A binder for this site has to cover oily and aromatic side chains while also accommodating the backbone groups and charges scattered among them. Burying nonpolar surface usually pays, but stripping water from a polar group costs energy unless a new partner takes its place.

Our target is a DUF4300 family protein from Agathobacter, possibly just one domain of it: IRRKRALRMINILKKTFSDNWKKYGFQIDSNCISLISIAIYDPDSDAMFVGHTGVLIKYSDYYLFVEKIAFEQPYQATKVNNMDELLSILSLRPEYFGEEKEAGPFVYNNGDYVGTLELQG

We start from a 66-residue minibinder: MRVLSFDEFLKAILRHLDVDDDDDDDDDVVLTATPKFRDPEGRERTLRIEAIKRGGKIVSLKMSVS

Predicted complex (target, then binder):
């Protein structure tokens, strides 16, 4: 019973972010450059927000993920070979995770869901 | 469940990219950020981000690398 409810909530959360992007028709006028957004669900406020954003640059054989990890730190570029490697790197960062059994965090490439992070460690 | 409005969503994204959006806005402006980073070969590169604001709302984003 709880599992069925959690599955519906997860699907709603994933779709809501993508639907908002699609509905508004926000335009990214960029070749081979996209936004990676990490959406975090806060069960206390029953709300979803953007916890982190970075820029993904696609080259012929790899991607560069360009981001500022913390407000006062310089921008850095991390080379990844595919989306799964990016998700793995992001999963090492505990700041995107709340208490146990929360839905998400969800990762989007522009408006397209690409994966959910599971805390490693 | 509350989901951020489109404008709140974009403002959060732009804040993460160091694109400042003052509250005392003109209707039509282009907001620009040019963060720099080092590529895998150690060369300094510039990411140019242009956010186009019309009628107080962000409607598009242009990005390029040089």
């Amino acid at each position: 019973i709880r599992r069925k409810r959690a599955l519906r909530m997860i699907n709603i959360l994933k779709k809501t972010f993508s639907d908002n992007w699609k509905k508004y028709g926000f335009q990214i006028d960029s070749n081979c450059i996209s936004l990676i957004s990490i959406a975090i669900y806060d069960p206390d406020s029953d709300a979803m927000f953007v916890g982190h954003t970075g820029v993904l640059i696609k080259y012929s054989d790899y991607y560069l993920f360009v981001e500022k990890i913390a407000f006062e730190q310089p921008y850095q570029a991390t080379k990844v070979n595919n989306m799964d490697e990016l998700l793995s790197i992001l999963s090492l960062r505990p700041e995107y995770f709340g208490e146990e059994k929360e839905a998400g965090p969800f990762v989007y490439n522009n408006g397209d869901y690409v994966g959910t992070l599971e805390l490693q460690g | 469940m509350r989901v951020l409005s489109f404008d709140e969503f974009l403002k959060a994204i732009l804040r993460h990219l160091d694109v400042d959006d003052d509250d005392d806005d003109d209707d039509d402006v282009v907001l620009t950020a040019t963060p720099k980073f080092r590529d895998p070969e150690g060369r300094e590169r510039t990411l140019r981000i242009e956010a186009i604001k019309r009628g107080g709302k962000i409607v598009s984003l242009k990005m390029s690398v040089s």

Every structure and every change in binding here is a computer prediction, not an experimental observation. Each candidate is built on the best design so far, which we call the reference, and compared with it.

## Leu17→Trp

Leu17, in the binder's first helix, rests against target Thr53 and hydrogen-bonds through its backbone to Tyr75. With tryptophan there, predicted binding is weaker. The ring reaches target Thr53, Gly54, Val55 and Tyr75, but the hydrogen bond is gone, so the extra bulk may displace the backbone.

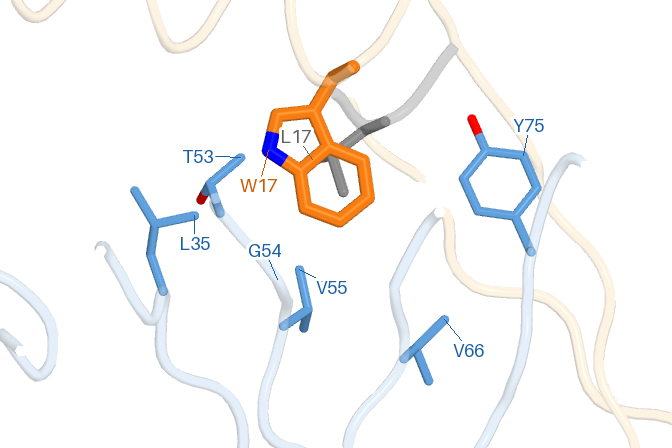
Leu17→Trp near target Thr53, Gly54, Val55 and Tyr75, with the old side chain gray, the new one orange and target residues blue. Only one of the repeated predictions is pictured each time, with dashes for its possible hydrogen bonds; the description keeps to bonds found in a majority of the models.

## Met1→Phe + Asp18→Val

Both binder positions lie in loops. Met1 touches target Leu13, Tyr41 and Asp46, while Asp18 forms a salt bridge with target Lys68 and a hydrogen bond with Tyr75. This candidate scores below the reference. Phe1 trades Leu13 for Met9, Ile12 and Met48, but Val18 only grazes Tyr75. Losing the charge pair is a plausible cause, though the substitutions are confounded.

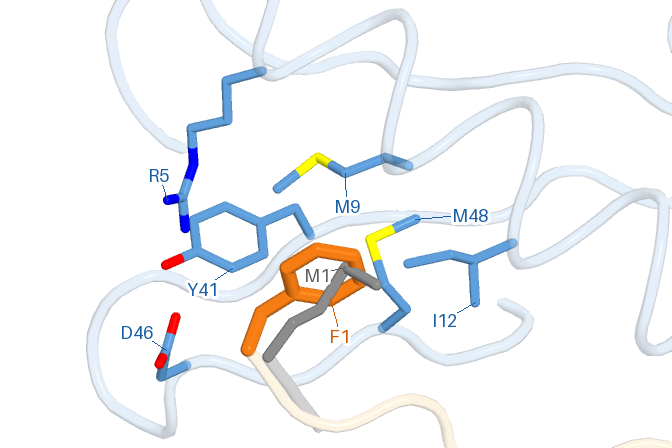
Met1→Phe near target Met9, Ile12, Tyr41, Asp46 and Met48, with the old binder overlaid on the new pose.

## Asp18→Val

Now binder Asp18, the partner of target Lys68 and Tyr75, changes alone. Predicted affinity decreases sharply. Valine finds no stable contact, binder Leu17 loses its bond to Tyr75, and the pose shifts. The carboxylate probably anchors this region, a job no hydrocarbon side chain can copy.

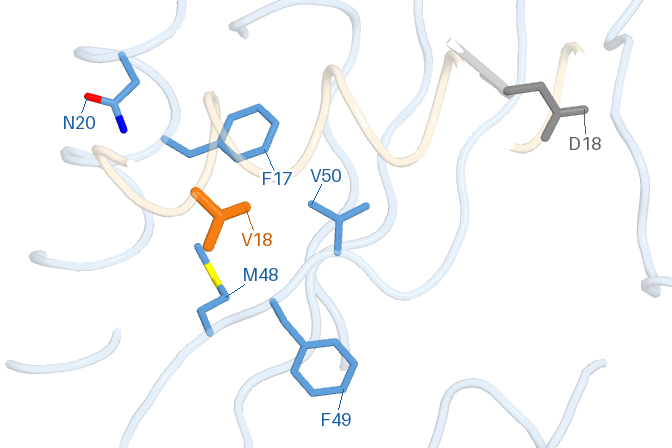
Asp18→Val with target Phe17, Asn20, Met48, Phe49 and Val50, the old binder overlaid on the new pose.

## Lys57→Asp

Lys57, on the binder's fourth strand, only brushes target Tyr24. Reversing its charge gives weaker predicted binding. Asp57 has no lasting target contact, and so small a change in contacts explains little. Perhaps the negative charge is unwelcome on an already acidic binder.

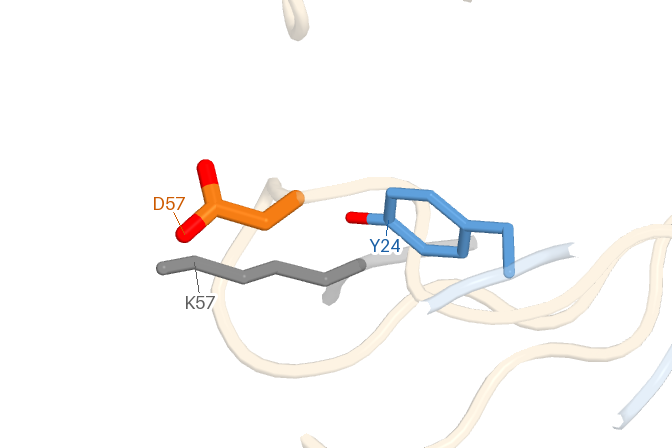
Lys57→Asp beside target Tyr24.

## Arg2→Met

Arg2, in the binder's opening loop, makes backbone hydrogen bonds with target Asp46 and Met48 and touches Ala47. The methionine candidate scores level with the reference. The loop rearranges, putting Met2 against target Met9, Ile12, Leu13 and Tyr41, where nonpolar packing may offset the lost bonds.

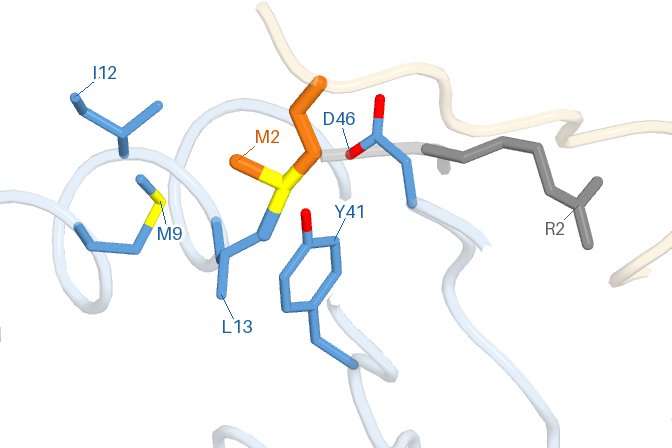
Arg2→Met near target Met9, Ile12, Leu13 and Tyr41, with the old binder overlaid on the new pose.

## Phe6→His + Lys57→Met

Binder Phe6, in the first helix, lies against target Tyr24 and Phe26, while Lys57 skims Tyr24. Predicted affinity is essentially unchanged. His6 keeps Tyr24 alone, and Met57 holds no contact. Unless their effects cancel, neither original side chain seems essential.

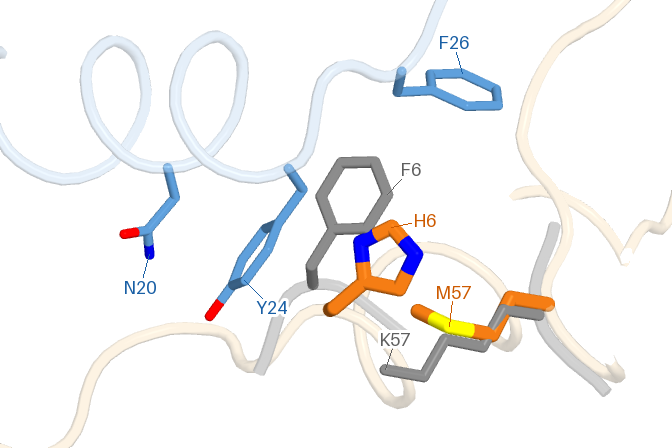
Phe6→His + Lys57→Met with target Asn20, Tyr24 and Phe26.

## Phe37→Trp

On the binder's second strand, Phe37 sits on a nonpolar patch of target Ile57, Val66 and Ala77. The larger ring scores below the reference. Trp37 keeps those partners and adds Leu64, so the contacts offer no clear explanation, although the indole may fit less comfortably.

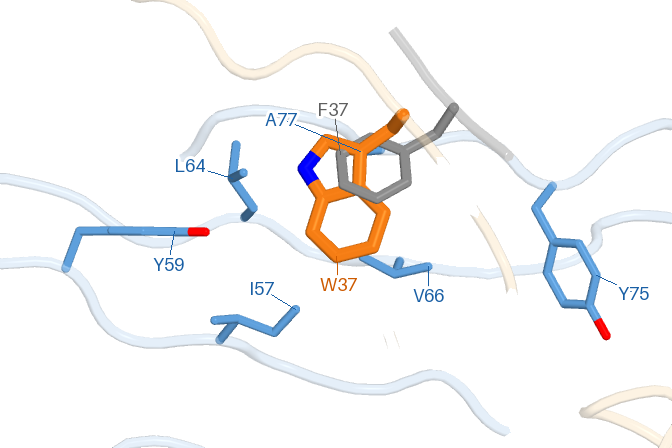
Phe37→Trp against target Ile57, Leu64, Val66 and Ala77.

## Pro35→Tyr

Pro35, in a binder loop, leans on target Tyr75. Tyrosine leaves predicted binding about where it was. It touches target Val66, Tyr75 and Gln76 and hydrogen-bonds to the Tyr75 backbone. However, binder Phe37 loses Val66, so the rings may be competing for one surface.

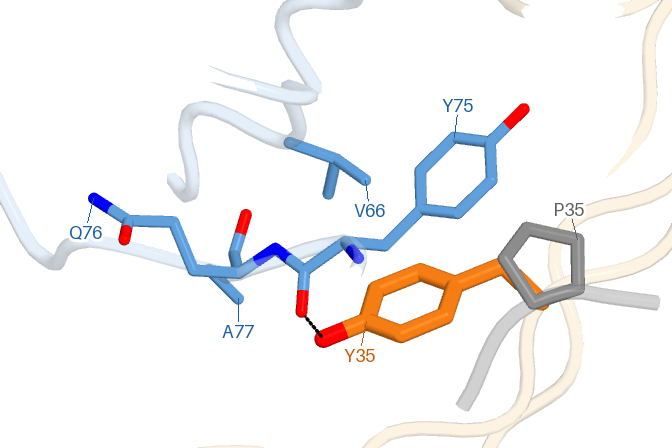
Pro35→Tyr near target Val66, Tyr75, Gln76 and Ala77.

## Met1→Ala + Phe37→Leu

Here two binder side chains shrink: Met1, which touches target Leu13, Tyr41 and Asp46, and Phe37, which covers Ile57, Val66 and Ala77. Predicted affinity decreases. Ala1 retains Leu13 and its backbone bond to Asp46, while Leu37 reaches only Val66. Thinner packing is the likely cost, but we cannot divide it between the sites.

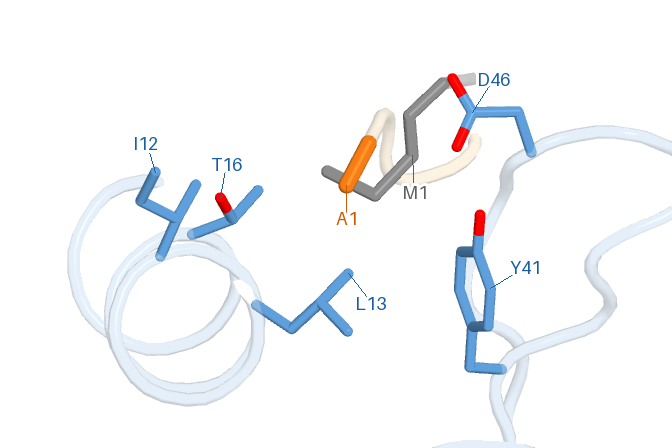
Met1→Ala near target Leu13, Tyr41 and Asp46.

## Lys36→Ala

Lys36, on the binder's second strand, makes only glancing contact with target Tyr75. Trimming it makes no real difference to predicted binding. Alanine is just as peripheral, suggesting that the lysine contributes little.

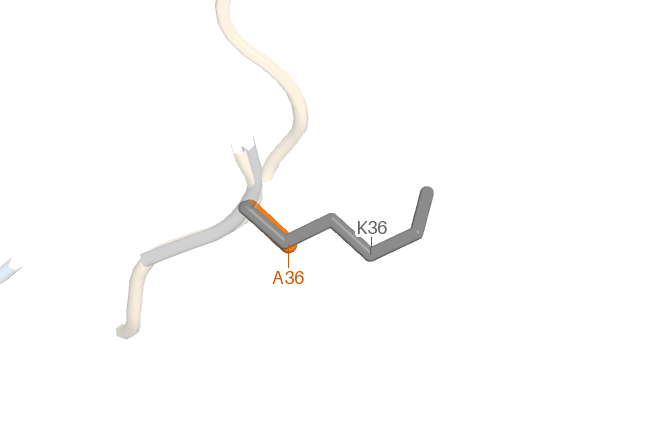
Lys36→Ala, with no target residue close enough to be drawn.

## Phe6→Met

We return to binder Phe6 and its aromatic partners, target Tyr24 and Phe26. With methionine, predicted binding is stronger, and this candidate becomes the reference. Met6 gives up Phe26 and settles against target Asn20, Trp21 and Tyr24. A flexible chain with a polarizable sulfur may follow this helix surface better than a rigid ring does.

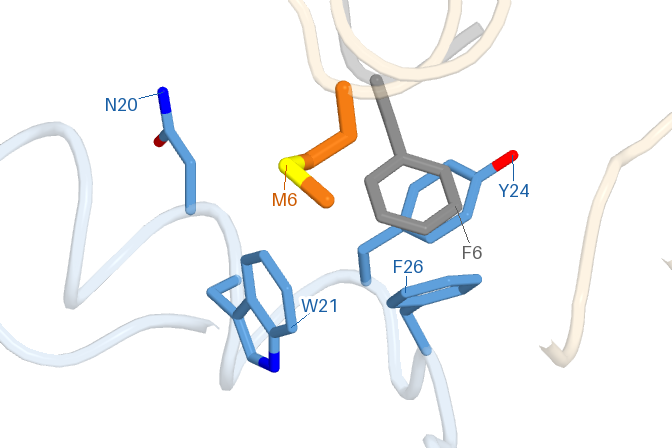
Phe6→Met among target Asn20, Trp21, Tyr24 and Phe26.

## Leu10→Ile + Ile58→Asp

In the new reference, the binder's helical Leu10 touches target Tyr24 and Phe26, and Ile58, on the fourth strand, hydrogen-bonds through its backbone to Tyr24. This pair scores far below the reference. Ile10 loses Phe26, and Asp58 loses the bond. Branching near the helix backbone, or a charge beside the aromatic rings, could be responsible.

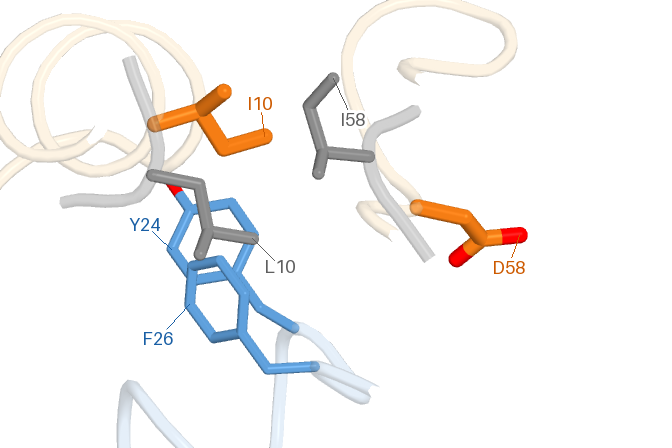
Leu10→Ile + Ile58→Asp beside target Tyr24 and Phe26.

## Met63→Phe

Met63, on the binder's fourth strand, contacts target Ser30, Ile33 and Val55, with a backbone hydrogen bond to Ser30. Predicted affinity holds steady with phenylalanine. The ring exchanges Ser30 for Ile28 and Leu35, apparently balancing the lost bond with more nonpolar contact.

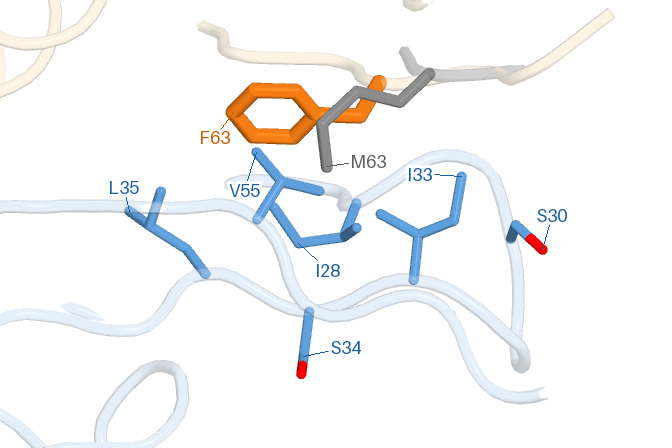
Met63→Phe among target Ile28, Ile33, Leu35 and Val55.

## Ser60→Leu

On the same binder strand, Ser60 lightly touches target Phe26 and Gln27. The leucine candidate scores much like the reference. Leu60 lies against target Gln27 and Asp29, polar residues that probably offer a hydrocarbon little reward.

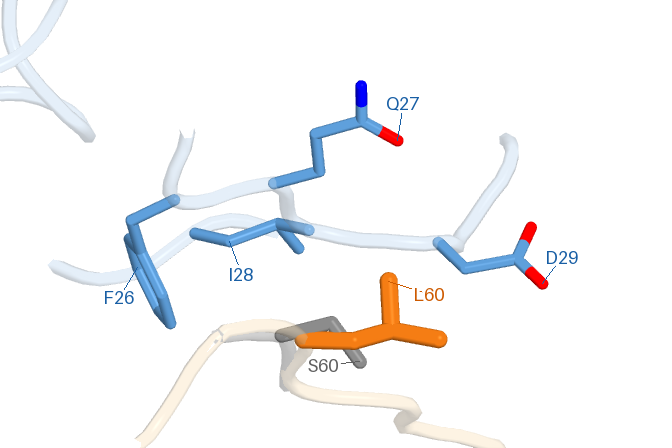
Ser60→Leu near target Gln27 and Asp29.

## Lys36→Glu

Binder Lys36, on the fringe of target Tyr75, now takes the opposite charge. Predicted binding is about the same. Glutamate also just skims Tyr75, which, together with the alanine result, suggests charge hardly matters here.

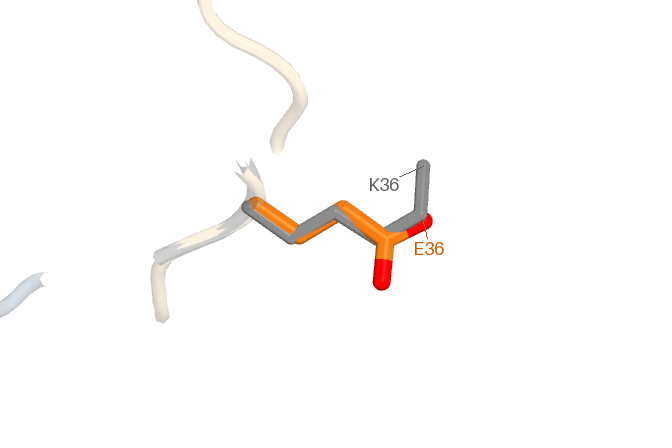
Lys36→Glu, with no target residue near enough to be drawn.

## Leu10→Tyr + Leu17→Ile

Both leucines belong to the binder's first helix. Leu10 meets target Tyr24 and Phe26, while Leu17 meets Thr53 and bonds to Tyr75. Predicted affinity decreases. Tyr10 keeps both aromatic partners, but Ile17 makes only faint contacts and loses the hydrogen bond, as tryptophan did. That points toward position 17 without clearing Tyr10.

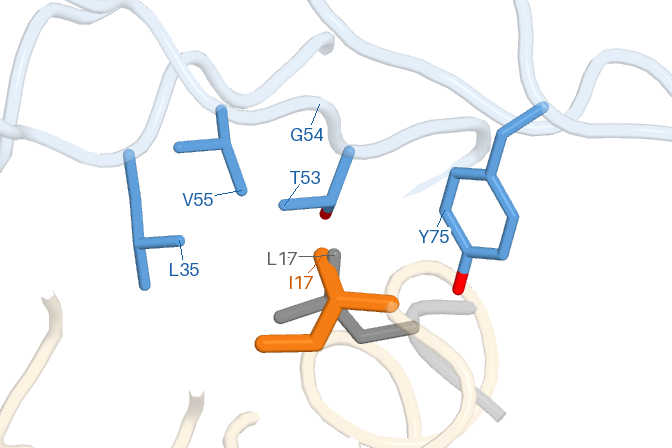
Leu17→Ile near target Leu35, Thr53, Val55 and Tyr75.

## Phe9→Asn + Thr34→Lys

Phe9, in the binder's first helix, touches target Phe17, Trp21, Ser37 and Val50, whereas Thr34, in a binder loop, has no lasting contact. The candidate scores above the reference and replaces it.

Asn9 keeps only Val50, but now hydrogen-bonds to its backbone, and Lys34 stays clear of the target. Elsewhere, binder Val3 reaches target Phe17, binder Leu4 pairs with the Met48 backbone, and binder His16 bonds to the Gly51 backbone. Removing the ring may let the binder settle along this strand, though neither substitution is tested alone.

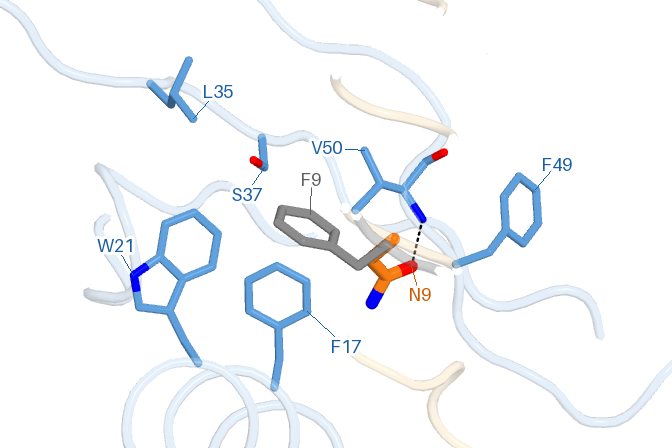
Phe9→Asn near target Phe17, Trp21, Ser37 and Val50.

## Val3→Ala

In the binder's opening loop, Val3 now nestles among target Leu13, Thr16, Phe17 and Met48. Alanine leaves predicted affinity roughly unchanged, and the reference stands. Ala3 touches only Thr16, and binder Asn9 loses its bond to Val50. New contacts, from binder Met1 to target Tyr41 and from binder His16 to the Val50 backbone, may compensate.

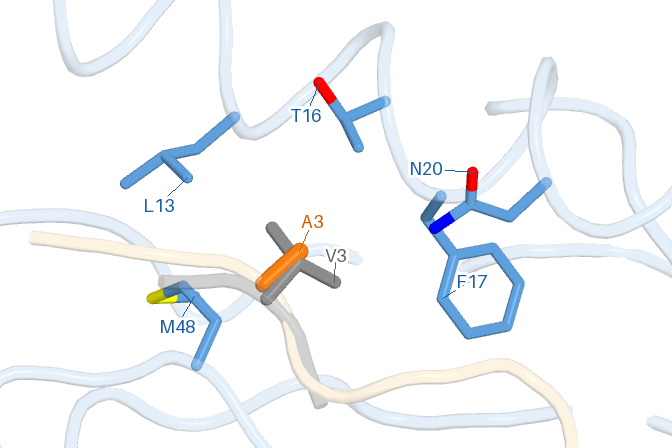
Val3→Ala near target Leu13, Thr16, Phe17 and Met48.

## The overall best design

The best design carries Phe6→Met + Phe9→Asn + Thr34→Lys and scores far above the start, with a confidently modelled interface.

Its sequence is: MRVLSMDENLKAILRHLDVDDDDDDDDDVVLTAKPKFRDPEGRERTLRIEAIKRGGKIVSLKMSVS

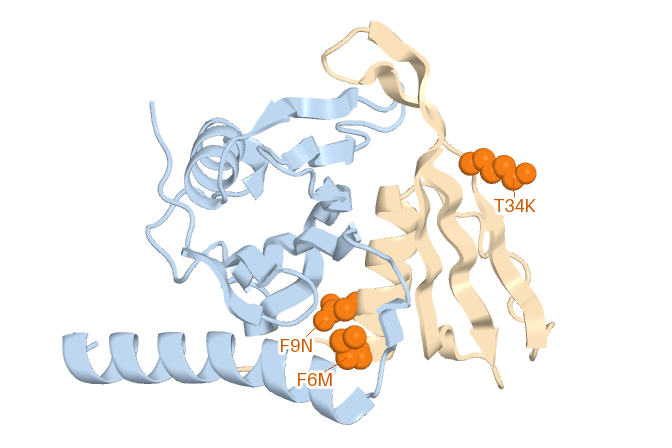
The final complex, with the target pale blue, the binder pale orange and the side chains of Phe6→Met + Phe9→Asn + Thr34→Lys as orange spheres.

What does this target want? The predictions favor nonpolar side chains of the right shape. That means a flexible methionine at binder position 6 against target Asn20, Trp21 and Tyr24, leucine at 17 against Thr53, and phenylalanine at 37 over Ile57, Val66 and Ala77. Binder Leu10 and Ile58, beside target Tyr24, are best left in place, although the evidence comes from paired substitutions.

The predictions also favor specific polar partners, above all binder Asp18 opposite target Lys68. Binder Asn9 suits the Val50 backbone, though it shares its credit with Lys34. Backbone pairing runs through the modelled interface too, joining binder Arg2 and Leu4 to target Asp46 and Met48, and binder Val59 and Leu61 to target Gln27 and Asp29.

Binder positions 2, 3, 35, 36, 60 and 63 tolerate the substitutions tried, without predicted gain. The changes to avoid are valine at 18, tryptophan at 17 or 37, and aspartate at 57 and possibly 58. In these models, touching more of the target is not enough, and fit appears to matter more.